Q: What is the target, and how does the starting design sit on it?

A: The target is adenosylcobinamide kinase from Actinomycetes, possibly just one domain of it. The binder is a 64-residue minibinder with two helices, and at the start it has no reliably predicted placement. All structures and effects on binding here are a model's estimates, not measurements.

Q: So the target sequence is: MLGSAQGSPTGRTLILGGARSGKSAQAEGLLATDRPAVYLATGRRDPADADFSARIAAHTARRPPEWRTVELSTGAELPARLRELAASTPATPVLVDDLATWLAGLFDDHDVWADSATVGPSAREQLDLLVSAVAAYGSPLVLVSAEVGLGVIPSTRSGRLFRDELGALNARLAEVCDEVFLVVAGLPLRLR

And the starting binder is: SERIFRDFFPAVEELQAQHARRVESILANYGGDEAARLIEQARQDLIAKVEEEIEKMHARLAAQ

Folding the sequences together gives this model.
């Protein structure tokens, strides 16, 4: 049972899971309250990719029509938008889906893939701003991210850096969120 | 506590990899209703094993 069967969630929640784990649907169900939510979509449109466009449209059609979808086009937009939305009283319910896609876009923005020795100071700043914005956010806030483990180690330097940075980000966010769930085979398991 | 989460996730990923191999073996050797029953059993076993890892994680957090 994610959060509460009664009333709106009161905190910041991190939902982790693998691909096709159902984590996005679990996140949406948690925010299916009497208050419209803002859905922050971290996937960047590629107009040449019809399969990606069809998946985005299907996701949009599934959400309650009163929710507002905001498509983020740069990595800097996520921390900035959370700070803007935090100014509401009460804070606007927000769903961020998802942080793995957000991080991949941040690597694009800061040319991290090309020189994968470190994430670099400009991308590091945005990672720090995101953690700070989440730590300061009122409620409800739900973050969807991919779980990361020591399974297959990527063969490329950039893949290893991405895995390590996503794992570190997830761990930092787990520390500042009030609840953390791992979705396994469709079942949300509470980690905190 | 950040390190406890970072230790936990590799353990869970290994369990999921074992589960994927178990399901693959079931599909290679069984069909129909028997495969379905064995896959459901595998799913229940995975959930129980992940719950055990969660209890170990909670015990480590309580000991801090």
């Amino acid at each position: 049972m994610l959060g509460s069967a009664q009333g709106s969630p009161t905190g910041r929640t991190l939902i982790l899971g693998g691909a096709r784990s159902g984590k996005s649907a679990q996140a949406e169900g948690l925010l299916a309250t009497d208050r419209p939510a803002v859905y922050l979509a971290t996937g960047r449109r590629d107009p040449a990719d019809a399969d990606f466009s069809a998946r985005i449209a299907a996701h949009t059609a599934r959400r309650p029509p009163e929710w507002r979808t905001v498509e983020l086009s740069t990595g800097a937009e996520l921390p900035a938008r959370l700070r803007e939305l935090a100014a509401s009283t009460p804070a606007t319910p927000v769903l961020v889906d998802d942080l793995a896609t957000w991080l991949a876009g941040l690597f694009d923005d800061h040319d991290v893939w090309a020189d994968s020795a470190t994430v670099g100071p400009s991308a590091r700043e945005q990672l720090d701003l995101l953690v700070s914005a989440v730590a300061a956010y009122g409620s409800p806030l739900v973050l969807v991210s991919a779980e990361v483990g020591l399974g297959v180690i990527p063969s490329t330097r950039s893949g290893r850096l991405f895995r390590d940075e996503l794992g570190a980000l997830n761990a930092r966010l787990a520390e500042v969120c009030d609840e953390v769930f791992l979705v396994v085979a469709g079942l949300p398991l509470r980690l905190r | 506590s950040e390190r406890i989460f970072r230790d936990f996730f590799p353990a869970v990923e290994e369990l999921q990899a074992q589960h994927a191999r178990r399901v693959e073996s079931i599909l290679a050797n069984y069909g129909g209703d028997e495969a379905a029953r064995l896959i459901e059993q595998a799913r229940q076993d995975l959930i129980a094993k992940v719950e055990e890892e969660i209890e170990k994680m909670h015990a480590r957090l309580a000991a801090q």

The first trial is M57Y, in the binder's second helix, where the methionine has no dependable contacts to go by. What happens to binding?

A: Predicted binding increases greatly, making this the current lead. Y57 only grazes target L191, too little to explain so large a gain.

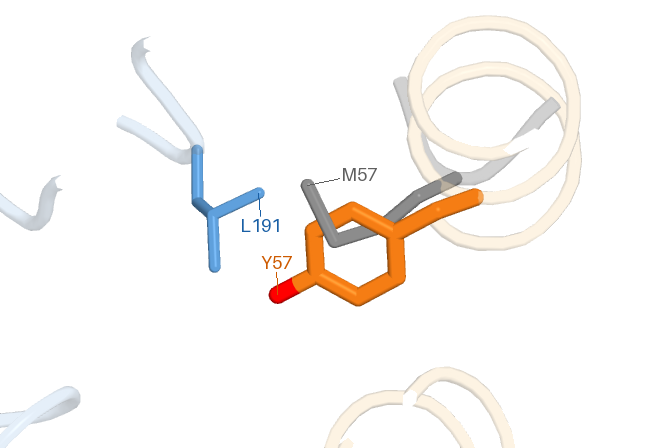
Close-up of M57Y beside target L191, with the old side chain gray, the new one orange and target residues blue. Only one of the repeated predictions is pictured each time, with dashes for its possible hydrogen bonds; the text counts only contacts that most of the models share.

Q: Binder F9, in the first helix, rests on target L16, E147 and V148; I54, in the second, on L189 and L191. Does F9I with I54V weaken or strengthen binding?

A: It weakens predicted binding sharply. I9 just brushes L16, V54 keeps only L191, and binder R6 and E13 lose hydrogen bonds to the target backbone. Both replacements are smaller and probably leave gaps, though this trial cannot divide the blame.

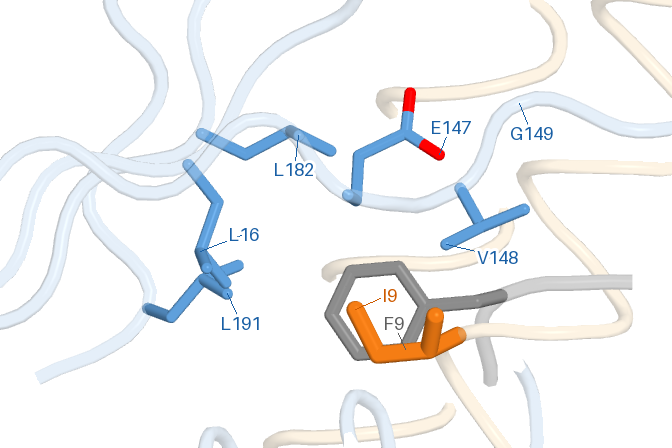
Close-up of F9I with target L16, E147 and V148.

Q: Binder Y57 only skims target L191. Relative to the current lead, would Y57L be expected to raise or lower binding?

A: Lower it, most likely by a lot. L57 actually sits more firmly on L191, but binder F5 loses target L16 and N170, and R6 loses its hydrogen bond to D164. Despite some new contacts, the first helix seems to settle less well, so tyrosine may matter to the overall pose.

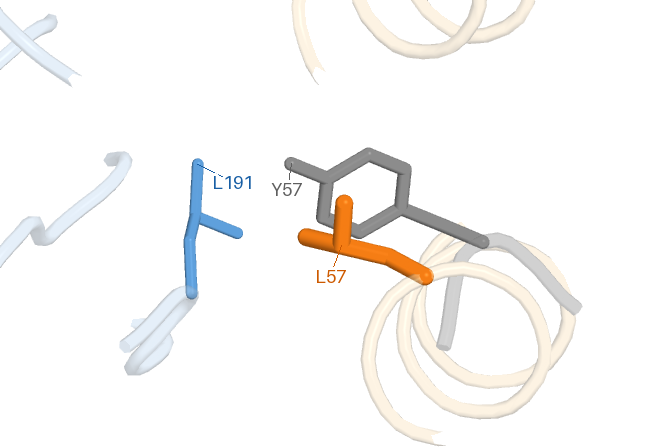
Close-up of Y57L with target L191.

Q: Binder Q16, in the first helix, hydrogen-bonds to target E147. Does Q16E weaken binding?

A: No, it strengthens predicted binding and joins the current lead. Binder E16 and E13 now both lie near the negative E147, which should be unfavorable. Binder R6 adds a contact with target A168, but the contacts don't really account for the gain.

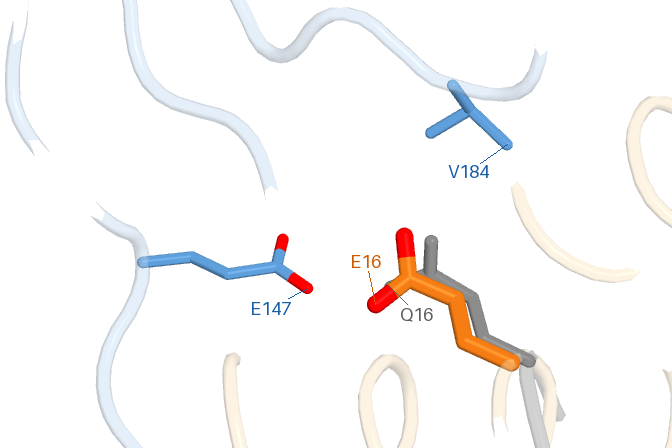
Close-up of Q16E with target E147 and V184.

Q: Binder E13 lies near target E147, against V148 and G149, and hydrogen-bonds to the G149 backbone. L46, in the second helix, touches V184. Does E13D with L46Y improve binding?

A: No, predicted binding gets worse. Y46 still meets V184, while D13 makes only glancing contact with that loop and loses the hydrogen bond. Aspartate may be too short, although the tyrosine could also contribute.

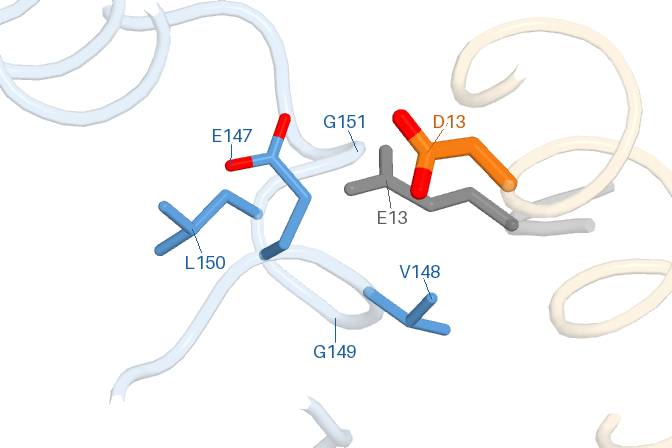
Close-up of E13D with target E147, V148, G149 and G151.

Q: In the current lead, binder F9 leans on target L16 and E147. What happens to binding with F9M?

A: Predicted binding decreases. M9 keeps both partners, but hydrogen bonds from binder S1 to target E175 and from R6 to D164 disappear, while E13 gains one to V148. A flexible chain probably braces this helix less well than a flat ring.

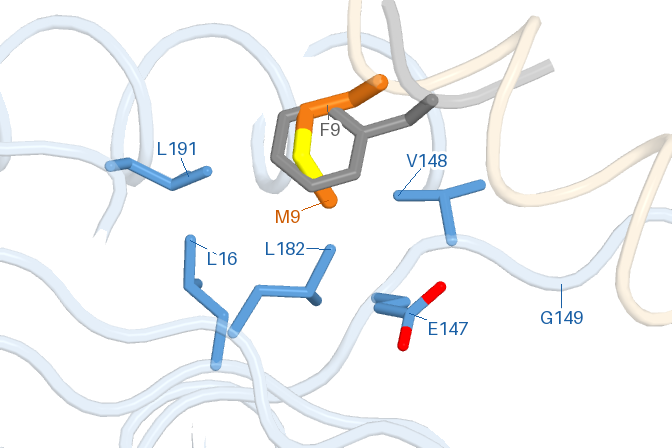
Close-up of F9M with target L16, E147 and V148.

Q: In the binder's second helix, V50 covers target V184 and L189, and I54 covers L189 and L191. Does V50L with I54A weaken or strengthen binding?

A: It weakens predicted binding severely, and the binder no longer has a trustworthy placement. Leucine may crowd the target's strands, alanine may leave a hollow, or both.

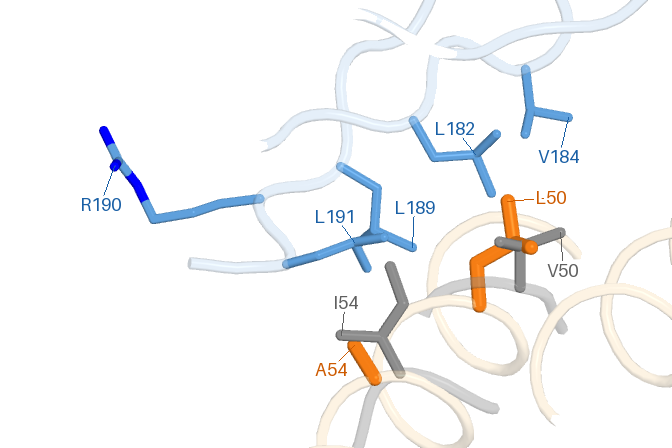
Close-up of V50L and I54A with target V184, L189 and L191.

Q: Binder E2 touches target A171, while L27, later in the same helix, has no lasting target contact. Would E2R with L27E be expected to raise or lower binding?

A: Raise it, most likely, and both mutations enter the current lead. R2 keeps A171 and forms a salt bridge with target E175, though it nears the positive R172 and binder S1 loses its bond to E175. E27 still makes no lasting contact. The new charge pair is a plausible cause, but neither mutation is tested alone.

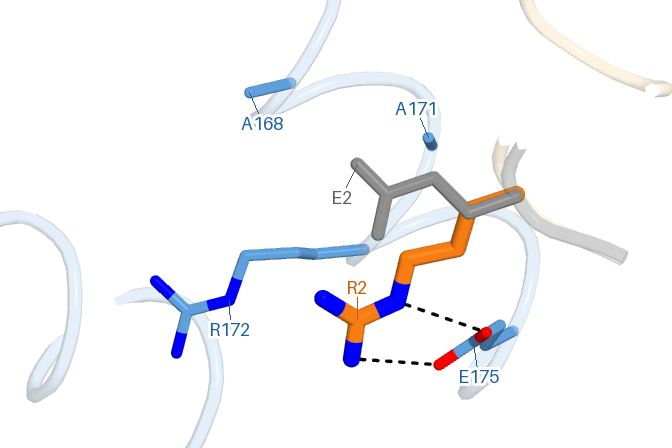
Close-up of E2R with target A171, R172 and E175.

Q: Binder F5, in the first helix, nestles among target L16, N170, A171 and A174. Does F5S weaken binding?

A: Yes, the predicted loss is large. S5 holds on to none of them, and the binder's R2 salt bridge and R6 hydrogen bond go too. Small, polar serine presumably leaves a largely nonpolar hollow empty, loosening its neighbors.

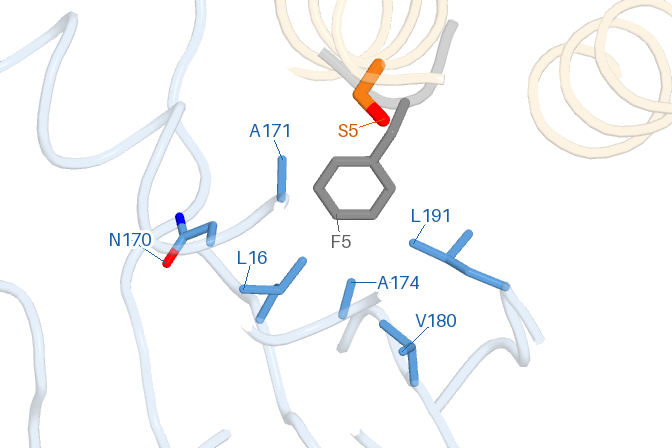
Close-up of F5S with target L16, N170, A171 and A174.

Q: In the second helix, binder I47 rests on target L187 and E51 on L189. Does I47T with E51P improve binding?

A: No, it makes predicted binding worse. Both contacts survive, so they don't explain the drop. Threonine offers less nonpolar surface, and proline, lacking a backbone NH, may distort the helix.

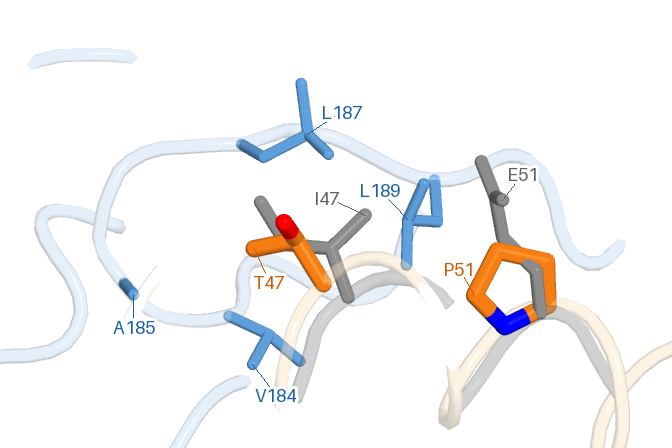
Close-up of I47T and E51P with target L187 and L189.

Q: Binder F5 has its four partners, and P10 lies against target loop residues G149 and L150. What happens to binding with F5L and P10Y?

A: Predicted binding falls steeply. L5 retains only A171 and Y10 only G149, while binder R6 loses its bond to D164 and its contact with A171. Leucine may underfill the ring's space, and tyrosine may be too bulky for the loop.

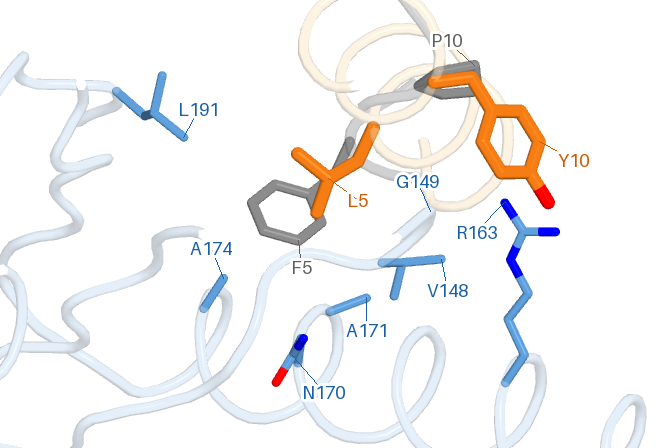
Close-up of F5L and P10Y with target G149, N170, A171 and A174.

Q: Binder R2 touches target A171 and pairs with E175, while P10 meets G149 and L150. Does R2I with P10A weaken or strengthen binding?

A: It weakens predicted binding greatly. I2 keeps only A171, and A10 loses the loop. Binder R6 trades its backbone bond and its A168 and A171 contacts for a salt bridge with target D164, and E13 pairs with R163. These new bridges apparently cannot make up for the losses.

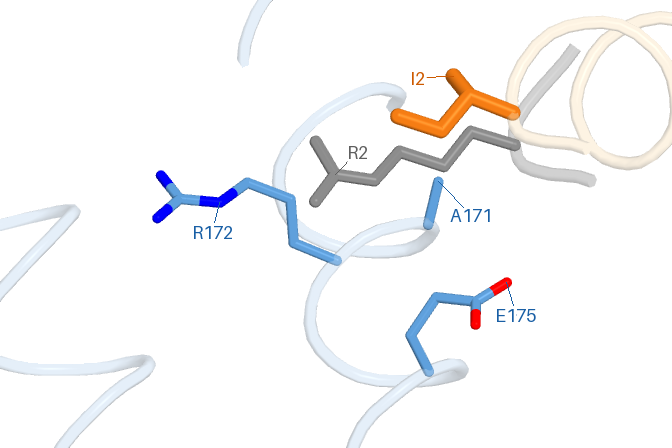
Close-up of R2I with target A171, R172 and E175.

Q: Binder I54 spans target L189 and L191. Would I54V alone be expected to raise or lower binding?

A: Neither; it would likely leave binding about the same, and the current lead keeps isoleucine. V54 reaches both leucines, so a slightly smaller branched side chain seems sufficient. That suggests F9I drives the loss in the earlier pairing, though the surrounding sequence differs there.

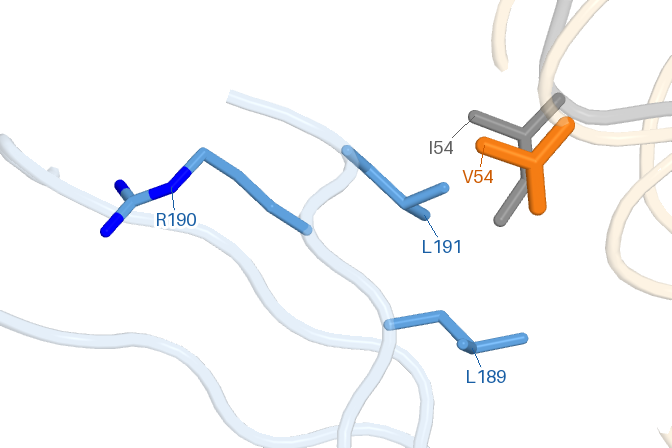
Close-up of I54V with target L189 and L191.

Q: Binder R6 lies along a target helix at G167, A168 and A171, hydrogen-bonding to the D164 backbone. Does R6W weaken binding?

A: Yes, by a wide margin in the prediction. W6 contacts V148, D164 and G167, but gives up the hydrogen bond and both alanines. Its rigid rings probably cannot mimic arginine's long stem and polar tip.

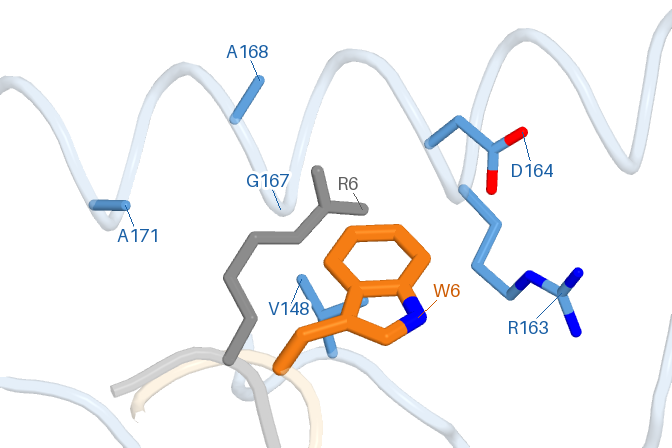
Close-up of R6W with target V148, D164, G167, A168 and A171.

Q: Binder I47 and E51 sit on target L187 and L189, respectively. Does I47M with E51P improve binding?

A: No, predicted binding is much worse. M47 spreads over V184, L187 and L189, while P51 loses steady contact. Both pairings containing this proline fare poorly, making it a suspect, but it is never isolated. Methionine's wider reach brings no rescue.

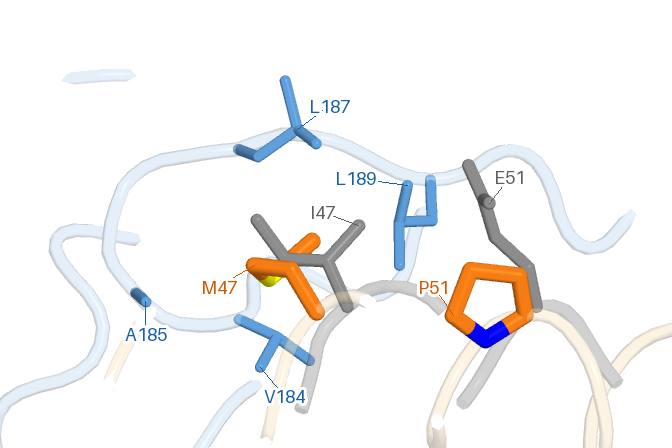
Close-up of I47M and E51P with target V184, L187 and L189.

Q: Binder R43, in the second helix, touches target loop residue A185 and hydrogen-bonds to its backbone. What happens to binding with R43W?

A: Predicted binding decreases greatly. W43 keeps a hydrogen bond to A185 and leans on L187 instead, so the contacts hardly explain the size of the loss. Arginine's flexibility or charge may suit this loop better.

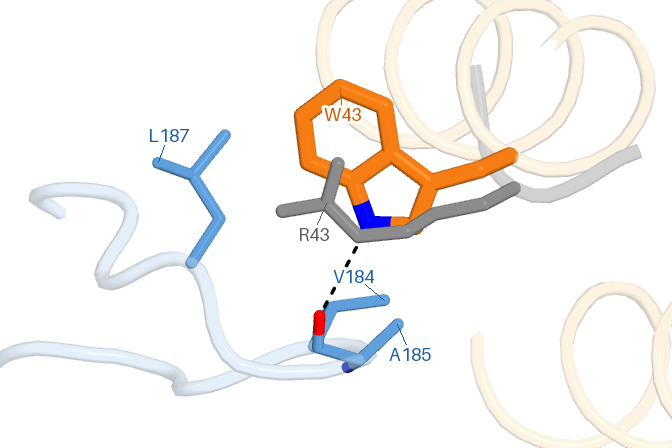
Close-up of R43W with target A185 and L187.

Q: Which design comes out best overall?

A: The one carrying M57Y, Q16E, E2R and L27E. It has a confidently modelled interface and far better predicted binding than the start.

Its sequence is: SRRIFRDFFPAVEELEAQHARRVESIEANYGGDEAARLIEQARQDLIAKVEEEIEKYHARLAAQ

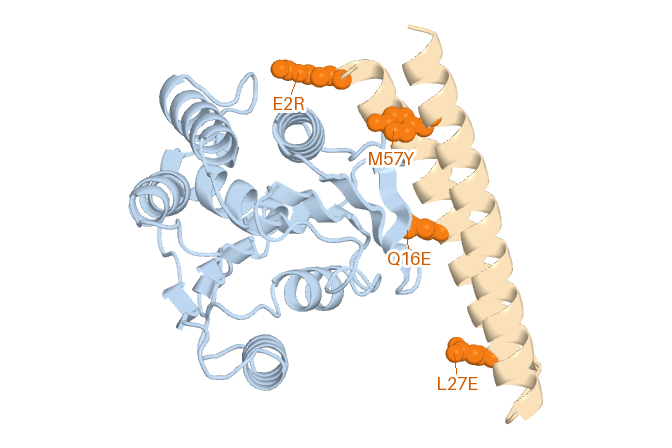
The whole final complex, with the target pale blue, the binder pale orange and side chains that differ from the start as orange spheres.

Q: What does this target want from a binder?

A: In the binder's first helix, the predictions favor phenylalanine at 5, against target L16, N170, A171 and A174, and at 9, against L16, E147, V148 and L191. They favor arginine at 6, reaching the D164 backbone, and glutamate over glutamine at 16. On evidence from paired mutations only, they also favor R2 beside target E175, with P10 and E13 along the G149 loop.

In the second helix, they favor arginine at 43 and medium-sized nonpolar side chains at 46, 47, 50 and 54, covering target V184, L187, L189 and L191. Isoleucine or valine serves at 54, and tyrosine is preferred at 57 despite its scant contact.

They disfavor shrinking either phenylalanine, putting tryptophan at 6 or 43, leucine at 57 and, less certainly, proline at 51. Extra contacts at one position are no guarantee of better predicted binding, and many of the setbacks share the loss of binder R6's hydrogen bond to the target backbone.